Replacements in a minibinder against a MarR-type protein

The target is an HTH marR-type domain-containing protein.

Target sequence: MADINNSAKNSAGQAALSPDGGAEGAPGAAKAPVWDIIELLFFAYRDFVGDPDEVLAKYAFGRAHHRVLHFVNRNPGMKVADLLDILNITKQSLGRVLKQLVDQGFVEQKEGEQDRRQRLLYVTAKGEALSLKLALLQTERIERAFGQLGPGSHDTARRFLTAMIDDDNREGVLRLMARADRVKRG

Starting binder sequence: MTFEEWGRDQYISYIDPDASDEEVQAFISLVLEAYENGTAAEVAAQMNEDDRYFFNEFIEKLQ

In silico complex, binder last:
Amino acid sequence: MADINNSAKNSAGQAALSPDGGAEGAPGAAKAPVWDIIELLFFAYRDFVGDPDEVLAKYAFGRAHHRVLHFVNRNPGMKVADLLDILNITKQSLGRVLKQLVDQGFVEQKEGEQDRRQRLLYVTAKGEALSLKLALLQTERIERAFGQLGPGSHDTARRFLTAMIDDDNREGVLRLMARADRVKRG
Amino acid sequence: MTFEEWGRDQYISYIDPDASDEEVQAFISLVLEAYENGTAAEVAAQMNEDDRYFFNEFIEKLQ
Repeated sequence: MADINNSAKNSAGQAALSPDGGAEGAPGAAKAPVWDIIELLFFAYRDFVGDPDEVLAKYAFGRAHHRVLHFVNRNPGMKVADLLDILNITKQSLGRVLKQLVDQGFVEQKEGEQDRRQRLLYVTAKGEALSLKLALLQTERIERAFGQLGPGSHDTARRFLTAMIDDDNREGVLRLMARADRVKRG
Repeated sequence: MTFEEWGRDQYISYIDPDASDEEVQAFISLVLEAYENGTAAEVAAQMNEDDRYFFNEFIEKLQ
């Protein structure tokens, strides 16, 4: 949020004589920020995450509930610690969201066999149905966008988004996605 | 099941699975004292949203 506002004002105040027409590396040439991608990421994400809001509101749920439900649905038996790593939220915030999902019958917990303090997470049938409904809403937006683009757009978008993930995190994210895809097929 | 047994399960399940017995008991004692003294609303007002959610759940259990 704050980056877009700051960047836009700075660009307007400092017109350079050679934005695209000068030789790269020449004296006086300035590297321009990729304002369009910076701002498009914000606006696209804002609209994308808003699609499920009305459905979630029926249960007094917010976007954190959606994210927890999503990853538990995709990864049955997921540990609470694994969710904390993915969601980057406080322990207490995850706990509240999780209890609300459990109390309303969307998620259930089971103790680990070898460690009774370990909690393993599963969606219920009700939770699976809600997760699918929300995913289909977001899928409609994504498919509409790809429909406006040419062949290969899905692959290009996948490669771009993958490249945007920190190097240290990328392999883990791809492995998580691949595991989730195997579980759903099995 | 006693309130303390239930409270320990809730704390480990939703608040902090890595909490020491002392941390769990401290929270349970805070809830019991606030309930007995009639100060639950004042204690809850000093908490952030997430802590207040659980504190109020524990208070409600005593009612």

The complex structures, and the binding effects read from them, are computed rather than measured.

The first mutant combines Tyr14→Trp in binder helix 1 with Glu57→Tyr in helix 4. Tyr14 rests against target Leu98, Lys99 and Gln109, while Glu57 touches Lys99 and lies near target Asp103. The pair is expected to help and becomes the working design. Trp14 adds target Val102, Tyr57 stays against Lys99, and binder Tyr53 gains a hydrogen bond to that lysine, although binder Gln10, Ala19 and Asp50 lose earlier hydrogen bonds. The larger ring, relief of repulsion from Asp103, or both may account for the gain.

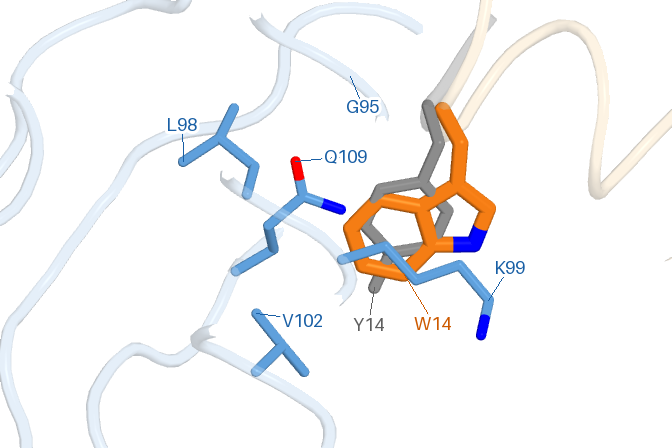
Tyr14→Trp, with the old side chain in gray, the new one in orange, and target residues including Leu98, Lys99, Val102 and Gln109 in blue. Here and below, any dashes link polar atoms that lie close in one sampled model; the text follows the consensus of the predictions, so the two can differ.

Tyr53→Leu replaces a helix 4 ring that lies against target Arg96, Lys99 and Gln100 and hydrogen-bonds to Lys99. This is expected to hurt badly and is dropped. The binder can no longer be placed reliably, perhaps because leucine has neither the reach nor the hydroxyl of tyrosine.

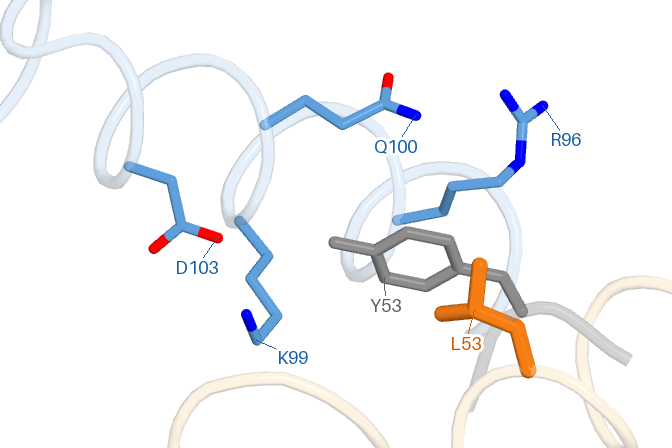
Tyr53→Leu beside target Arg96, Lys99, Gln100 and Asp103.

The next mutant pairs Trp14→Tyr with Tyr53→Trp. Trp14 contacts target Leu98, Lys99, Val102 and Gln109, and Tyr53 spans target Arg96, Lys99 and Gln100. Together the replacements are expected to hurt, so neither is kept. Tyr14 retains the same neighbors, but Trp53 loses Gln100 and the Lys99 hydrogen bond. That loss, or the smaller ring at 14, may outweigh new hydrogen bonds elsewhere.

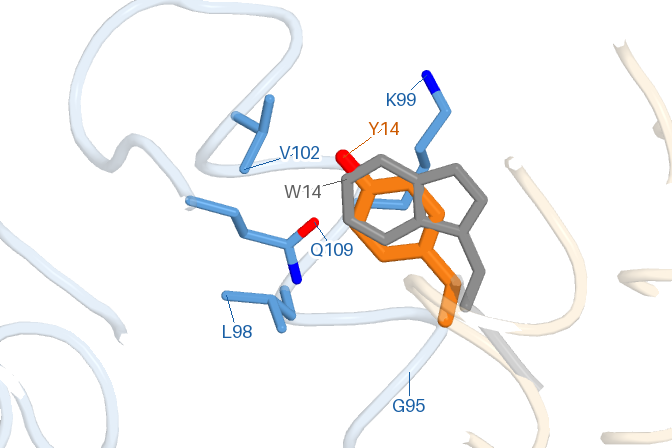
Trp14→Tyr among target Leu98, Lys99, Val102 and Gln109.

Glu49→Gln and Asp50→Phe alter neighboring helix 4 acids that both form salt bridges with target Arg96. Asp50 also touches target Gln92 and hydrogen-bonds to target Ser93. The change is expected to hurt greatly, and the working design stands. No dependable binding arrangement emerges, plausibly because Arg96 loses both charge partners.

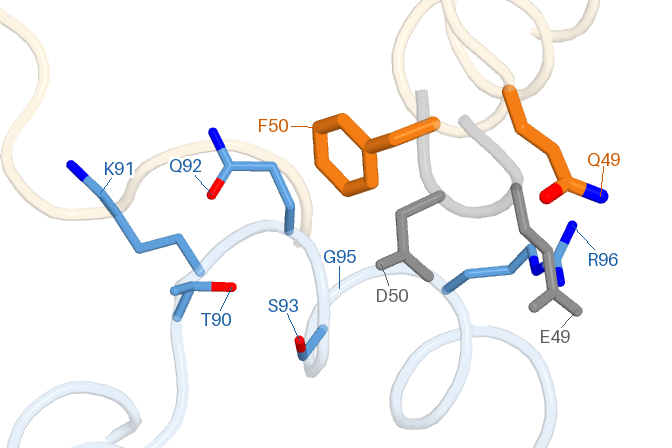
Asp50→Phe and Glu49→Gln near target Gln92, Ser93 and Arg96.

In the loop after binder helix 1, Asp18→Glu lengthens an acid paired with target Lys91. It is expected to make little difference and is not adopted. Glu18 gives up the salt bridge and only grazes target Arg117 and Gln118, while binder Ala19 gains a backbone hydrogen bond to Arg117 that may compensate.

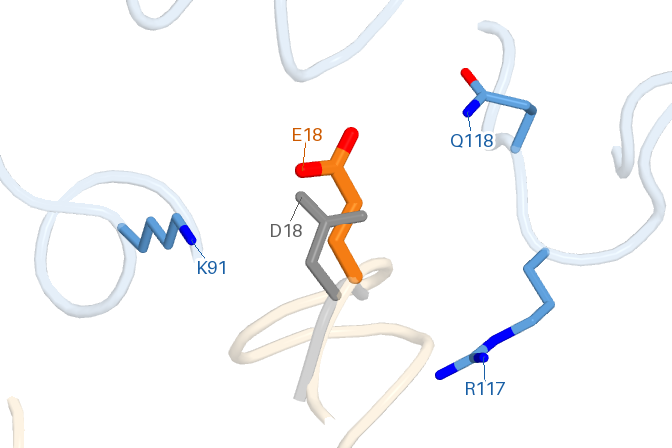
Asp18→Glu with target Lys91, Arg117 and Gln118.

Asp50→Trp changes only the acid that engages target Gln92, Ser93 and Arg96. On its own it is expected to hurt severely, so Asp50 stays. The binder's position becomes uncertain, suggesting that a bulky neutral ring cannot stand in for a small carboxylate at this polar site.

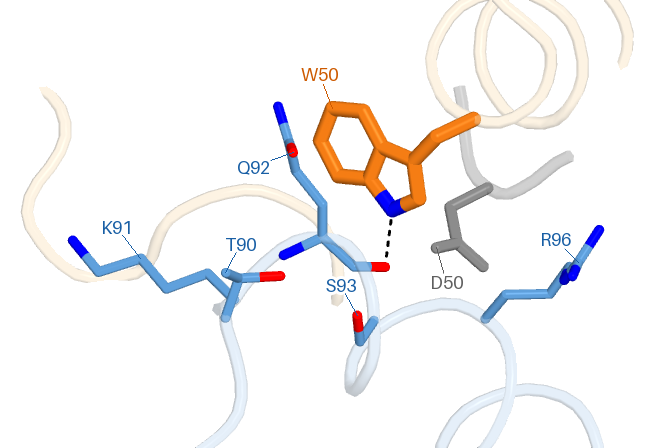
Asp50→Trp near target Gln92, Ser93 and Arg96.

Ile15→Thr comes with Glu49→Ser. Ile15, in helix 1, just brushes target Lys91 and Gln92, whereas Glu49 pairs with target Arg96. This mutant is expected to hurt and is set aside. Thr15 remains marginal, Ser49 makes no lasting contact, and binder Tyr53 loses its hydrogen bond. Among other shifts, binder Asp9 approaches the like-charged target Glu111. The missing salt bridge is a likely contributor, though its effect is not isolated.

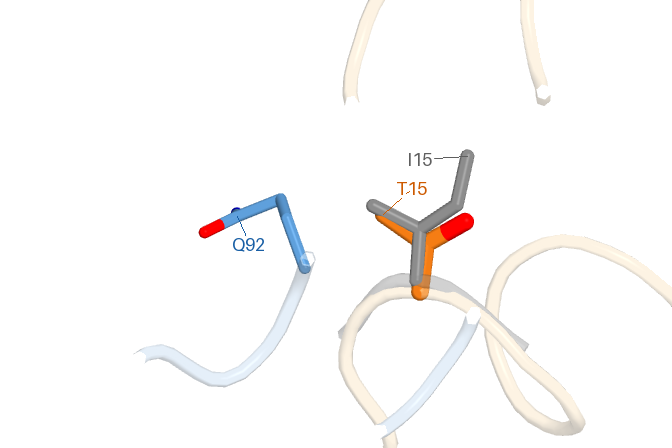
Ile15→Thr beside target Gln92.

Phe54→Ile and Tyr57→Asp replace two helix 4 rings, the first lying on target Gly95 and Arg96 and the second on target Lys99. They are expected to hurt, and both rings are retained. The complex is too uncertain to assign contacts. Isoleucine may cover the glycine less well than a flat ring does, and aspartate may restore repulsion from target Asp103.

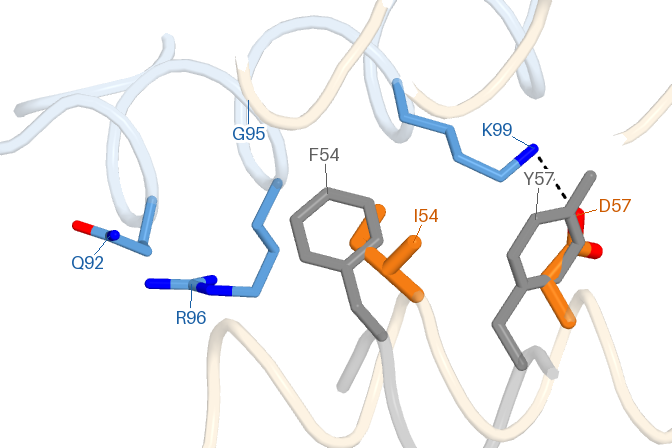
Phe54→Ile and Tyr57→Asp with target Gly95, Arg96 and Lys99.

Another mutant joins Ile12→Tyr in helix 1 with Tyr57→Gln. The old residues lean on target Arg117 and Lys99, respectively. The combination is expected to hurt and goes no further. Tyr12 scarcely reaches Arg117, and Gln57 hydrogen-bonds to Lys99 while binder Tyr53 stops doing so. Binder Asp9 also loses its salt bridge to target Arg119, so the new bond probably repays only part of what is lost.

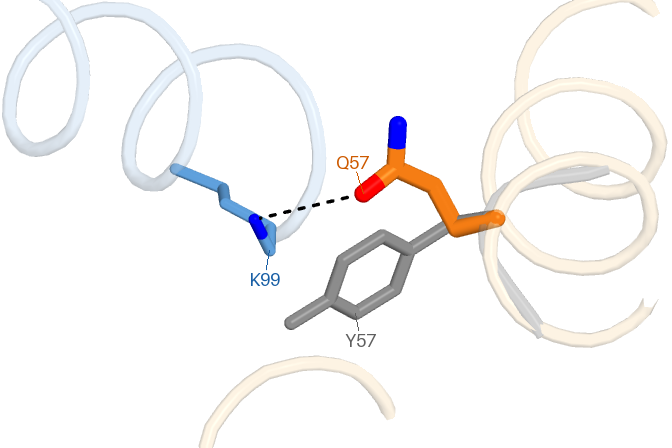
Tyr57→Gln beside target Lys99.

Ser13→Arg changes a helix 1 residue that hydrogen-bonds to target Arg119. The replacement is expected to help and enters the working design. Arg13 lies against Arg119, bringing two positive charges together. Arginines can stack their flat ends, which might offset the repulsion, but the contacts do not clearly explain the gain.

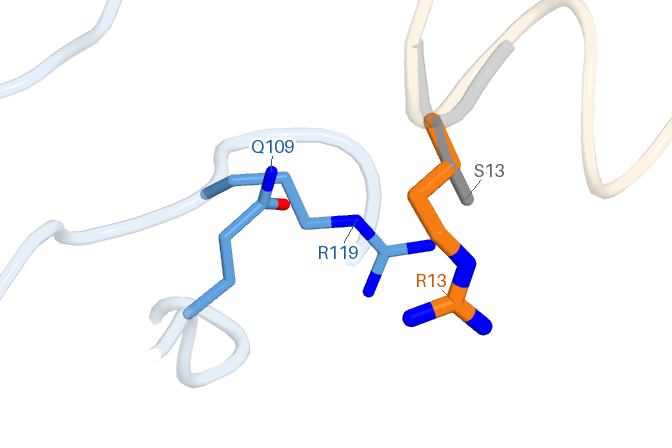
Ser13→Arg with target Gln109 and Arg119.

Asp16→Tyr and Asp50→Ala replace a loop acid paired with target Lys91 and the helix 4 acid that meets target Gln92, Ser93 and Arg96. They are expected to hurt a great deal and are discarded. Tyr16 touches Lys91 and hydrogen-bonds to Gln92, Ala50 keeps only Gln92, and binder Arg13 no longer rests on target Arg119. Losing both salt bridges probably matters. Since alanine is small, the setbacks involving position 50 fit a need for its polar contacts better than crowding alone.

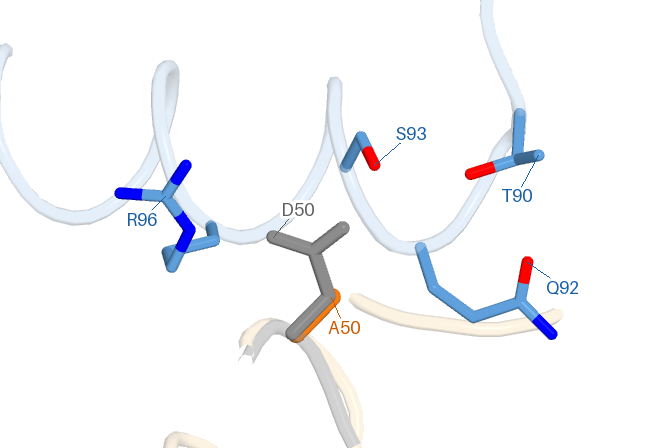
Asp50→Ala near target Gln92, Ser93 and Arg96.

Ile12→Glu is tried with Asp51→Met. Ile12 sits against target Arg117, and Asp51, in helix 4, hardly reaches target Gln92. This pairing is expected to help, and both replacements are carried forward. Met51 settles against Gln92, while Glu12 has no stable target contact and binder Arg13 loses its packing against target Arg119. Methionine's flexible, nonpolar chain may supply the gain, although an acid at 12 could also suit the positively charged surroundings.

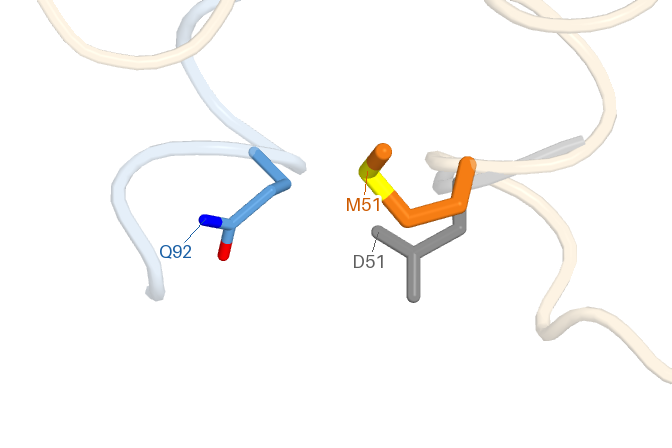
Asp51→Met beside target Gln92.

Ile15→Leu and Tyr57→Phe alter a residue that skims target Lys91 and Gln92 and a ring that rests on target Lys99. No appreciable change is expected, and the working design stays as it is. Leu15 meets Gln92 more fully and Phe57 keeps the Lys99 contact, suggesting that the hydroxyl at 57 contributes little.

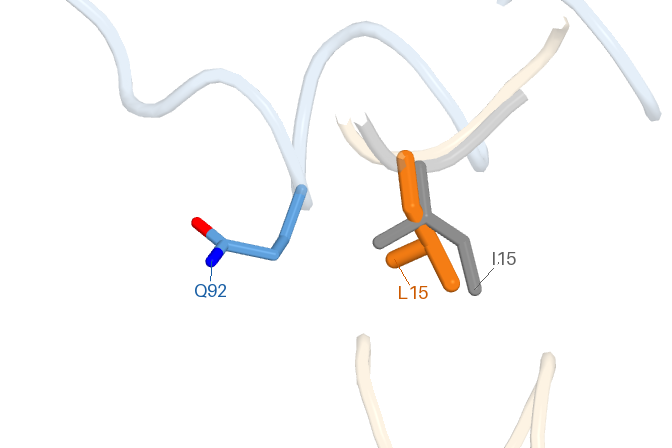
Ile15→Leu beside target Gln92.

Pro17→Arg accompanies Phe54→Thr. The loop proline makes a backbone hydrogen bond to target Arg117, and Phe54 covers target Gly95 and Arg96. The mutant is expected to hurt sharply and is rejected. It has no reliable placement on the target. Possible causes are the missing ring, a looser loop and added positive charge near Arg117.

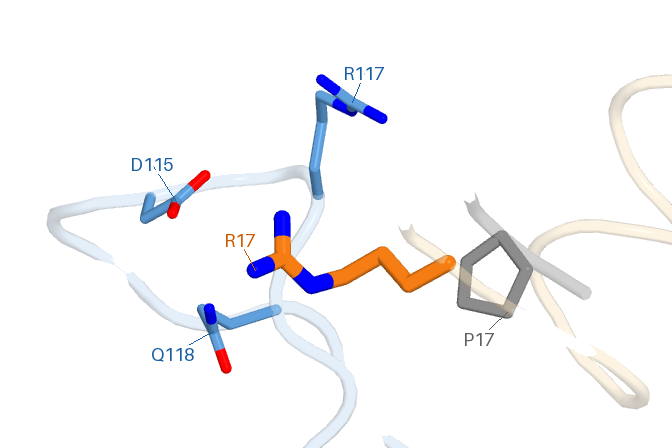
Pro17→Arg with target Asp115, Arg117 and Gln118.

Pro17→Ala and Tyr53→His change the proline bonded to target Arg117 and the tyrosine spanning target Arg96, Lys99 and Gln100. These are expected to hurt heavily, and neither is taken up. The bound arrangement is again unresolved. Histidine may be too short to reproduce the tyrosine's contacts, though greater loop flexibility could contribute.

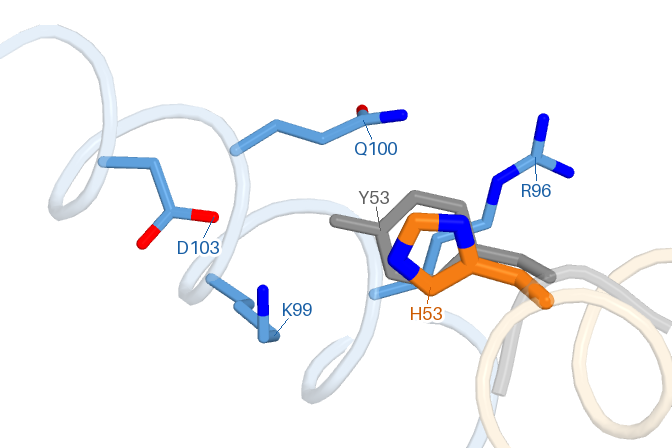
Tyr53→His beside target Arg96, Lys99, Gln100 and Asp103.

The best design overall carries Ile12→Glu, Ser13→Arg, Tyr14→Trp, Asp51→Met and Glu57→Tyr. It is predicted to bind far better than the starting binder, with a confidently modelled interface.

Final binder sequence: MTFEEWGRDQYERWIDPDASDEEVQAFISLVLEAYENGTAAEVAAQMNEDMRYFFNYFIEKLQ

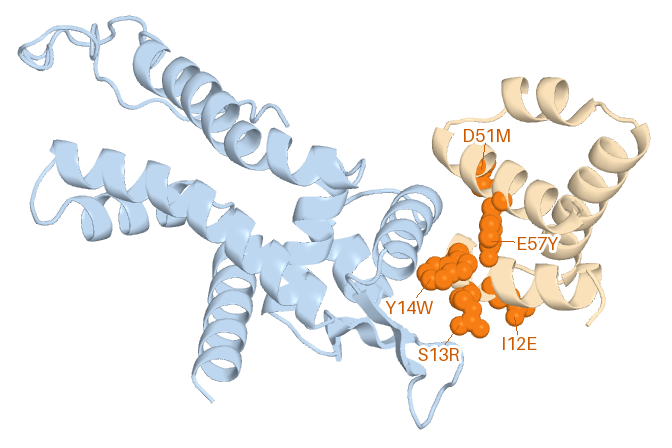
The final complex, with the target in pale blue, the binder in pale orange, and side chains that differ from the start as orange spheres.

The predictions favor a binder that lays aromatic rings along the target helix from Gly95 to Val102 and offers acids to nearby basic residues. The clearest cases, each supported by a single replacement, are binder Asp50, a small acid for target Ser93 and Arg96, and binder Tyr53, a hydrogen-bonding ring for target Lys99. Paired replacements give less direct support to a large ring at binder position 14, an acid at 49, methionine at 51, phenylalanine at 54, and tyrosine or phenylalanine at 57.

In the binder loop, Asp16 pairs with target Lys91, while Pro17 and, in the final model, Asp18 engage target Arg117. Position 18 also tolerates glutamate, and arginine is favored at binder position 13 for reasons that remain unclear. The predictions argue against removing the acids facing target Arg96, exchanging binder Tyr53 even for another ring, or trading the other helix 4 rings for smaller, nonaromatic side chains.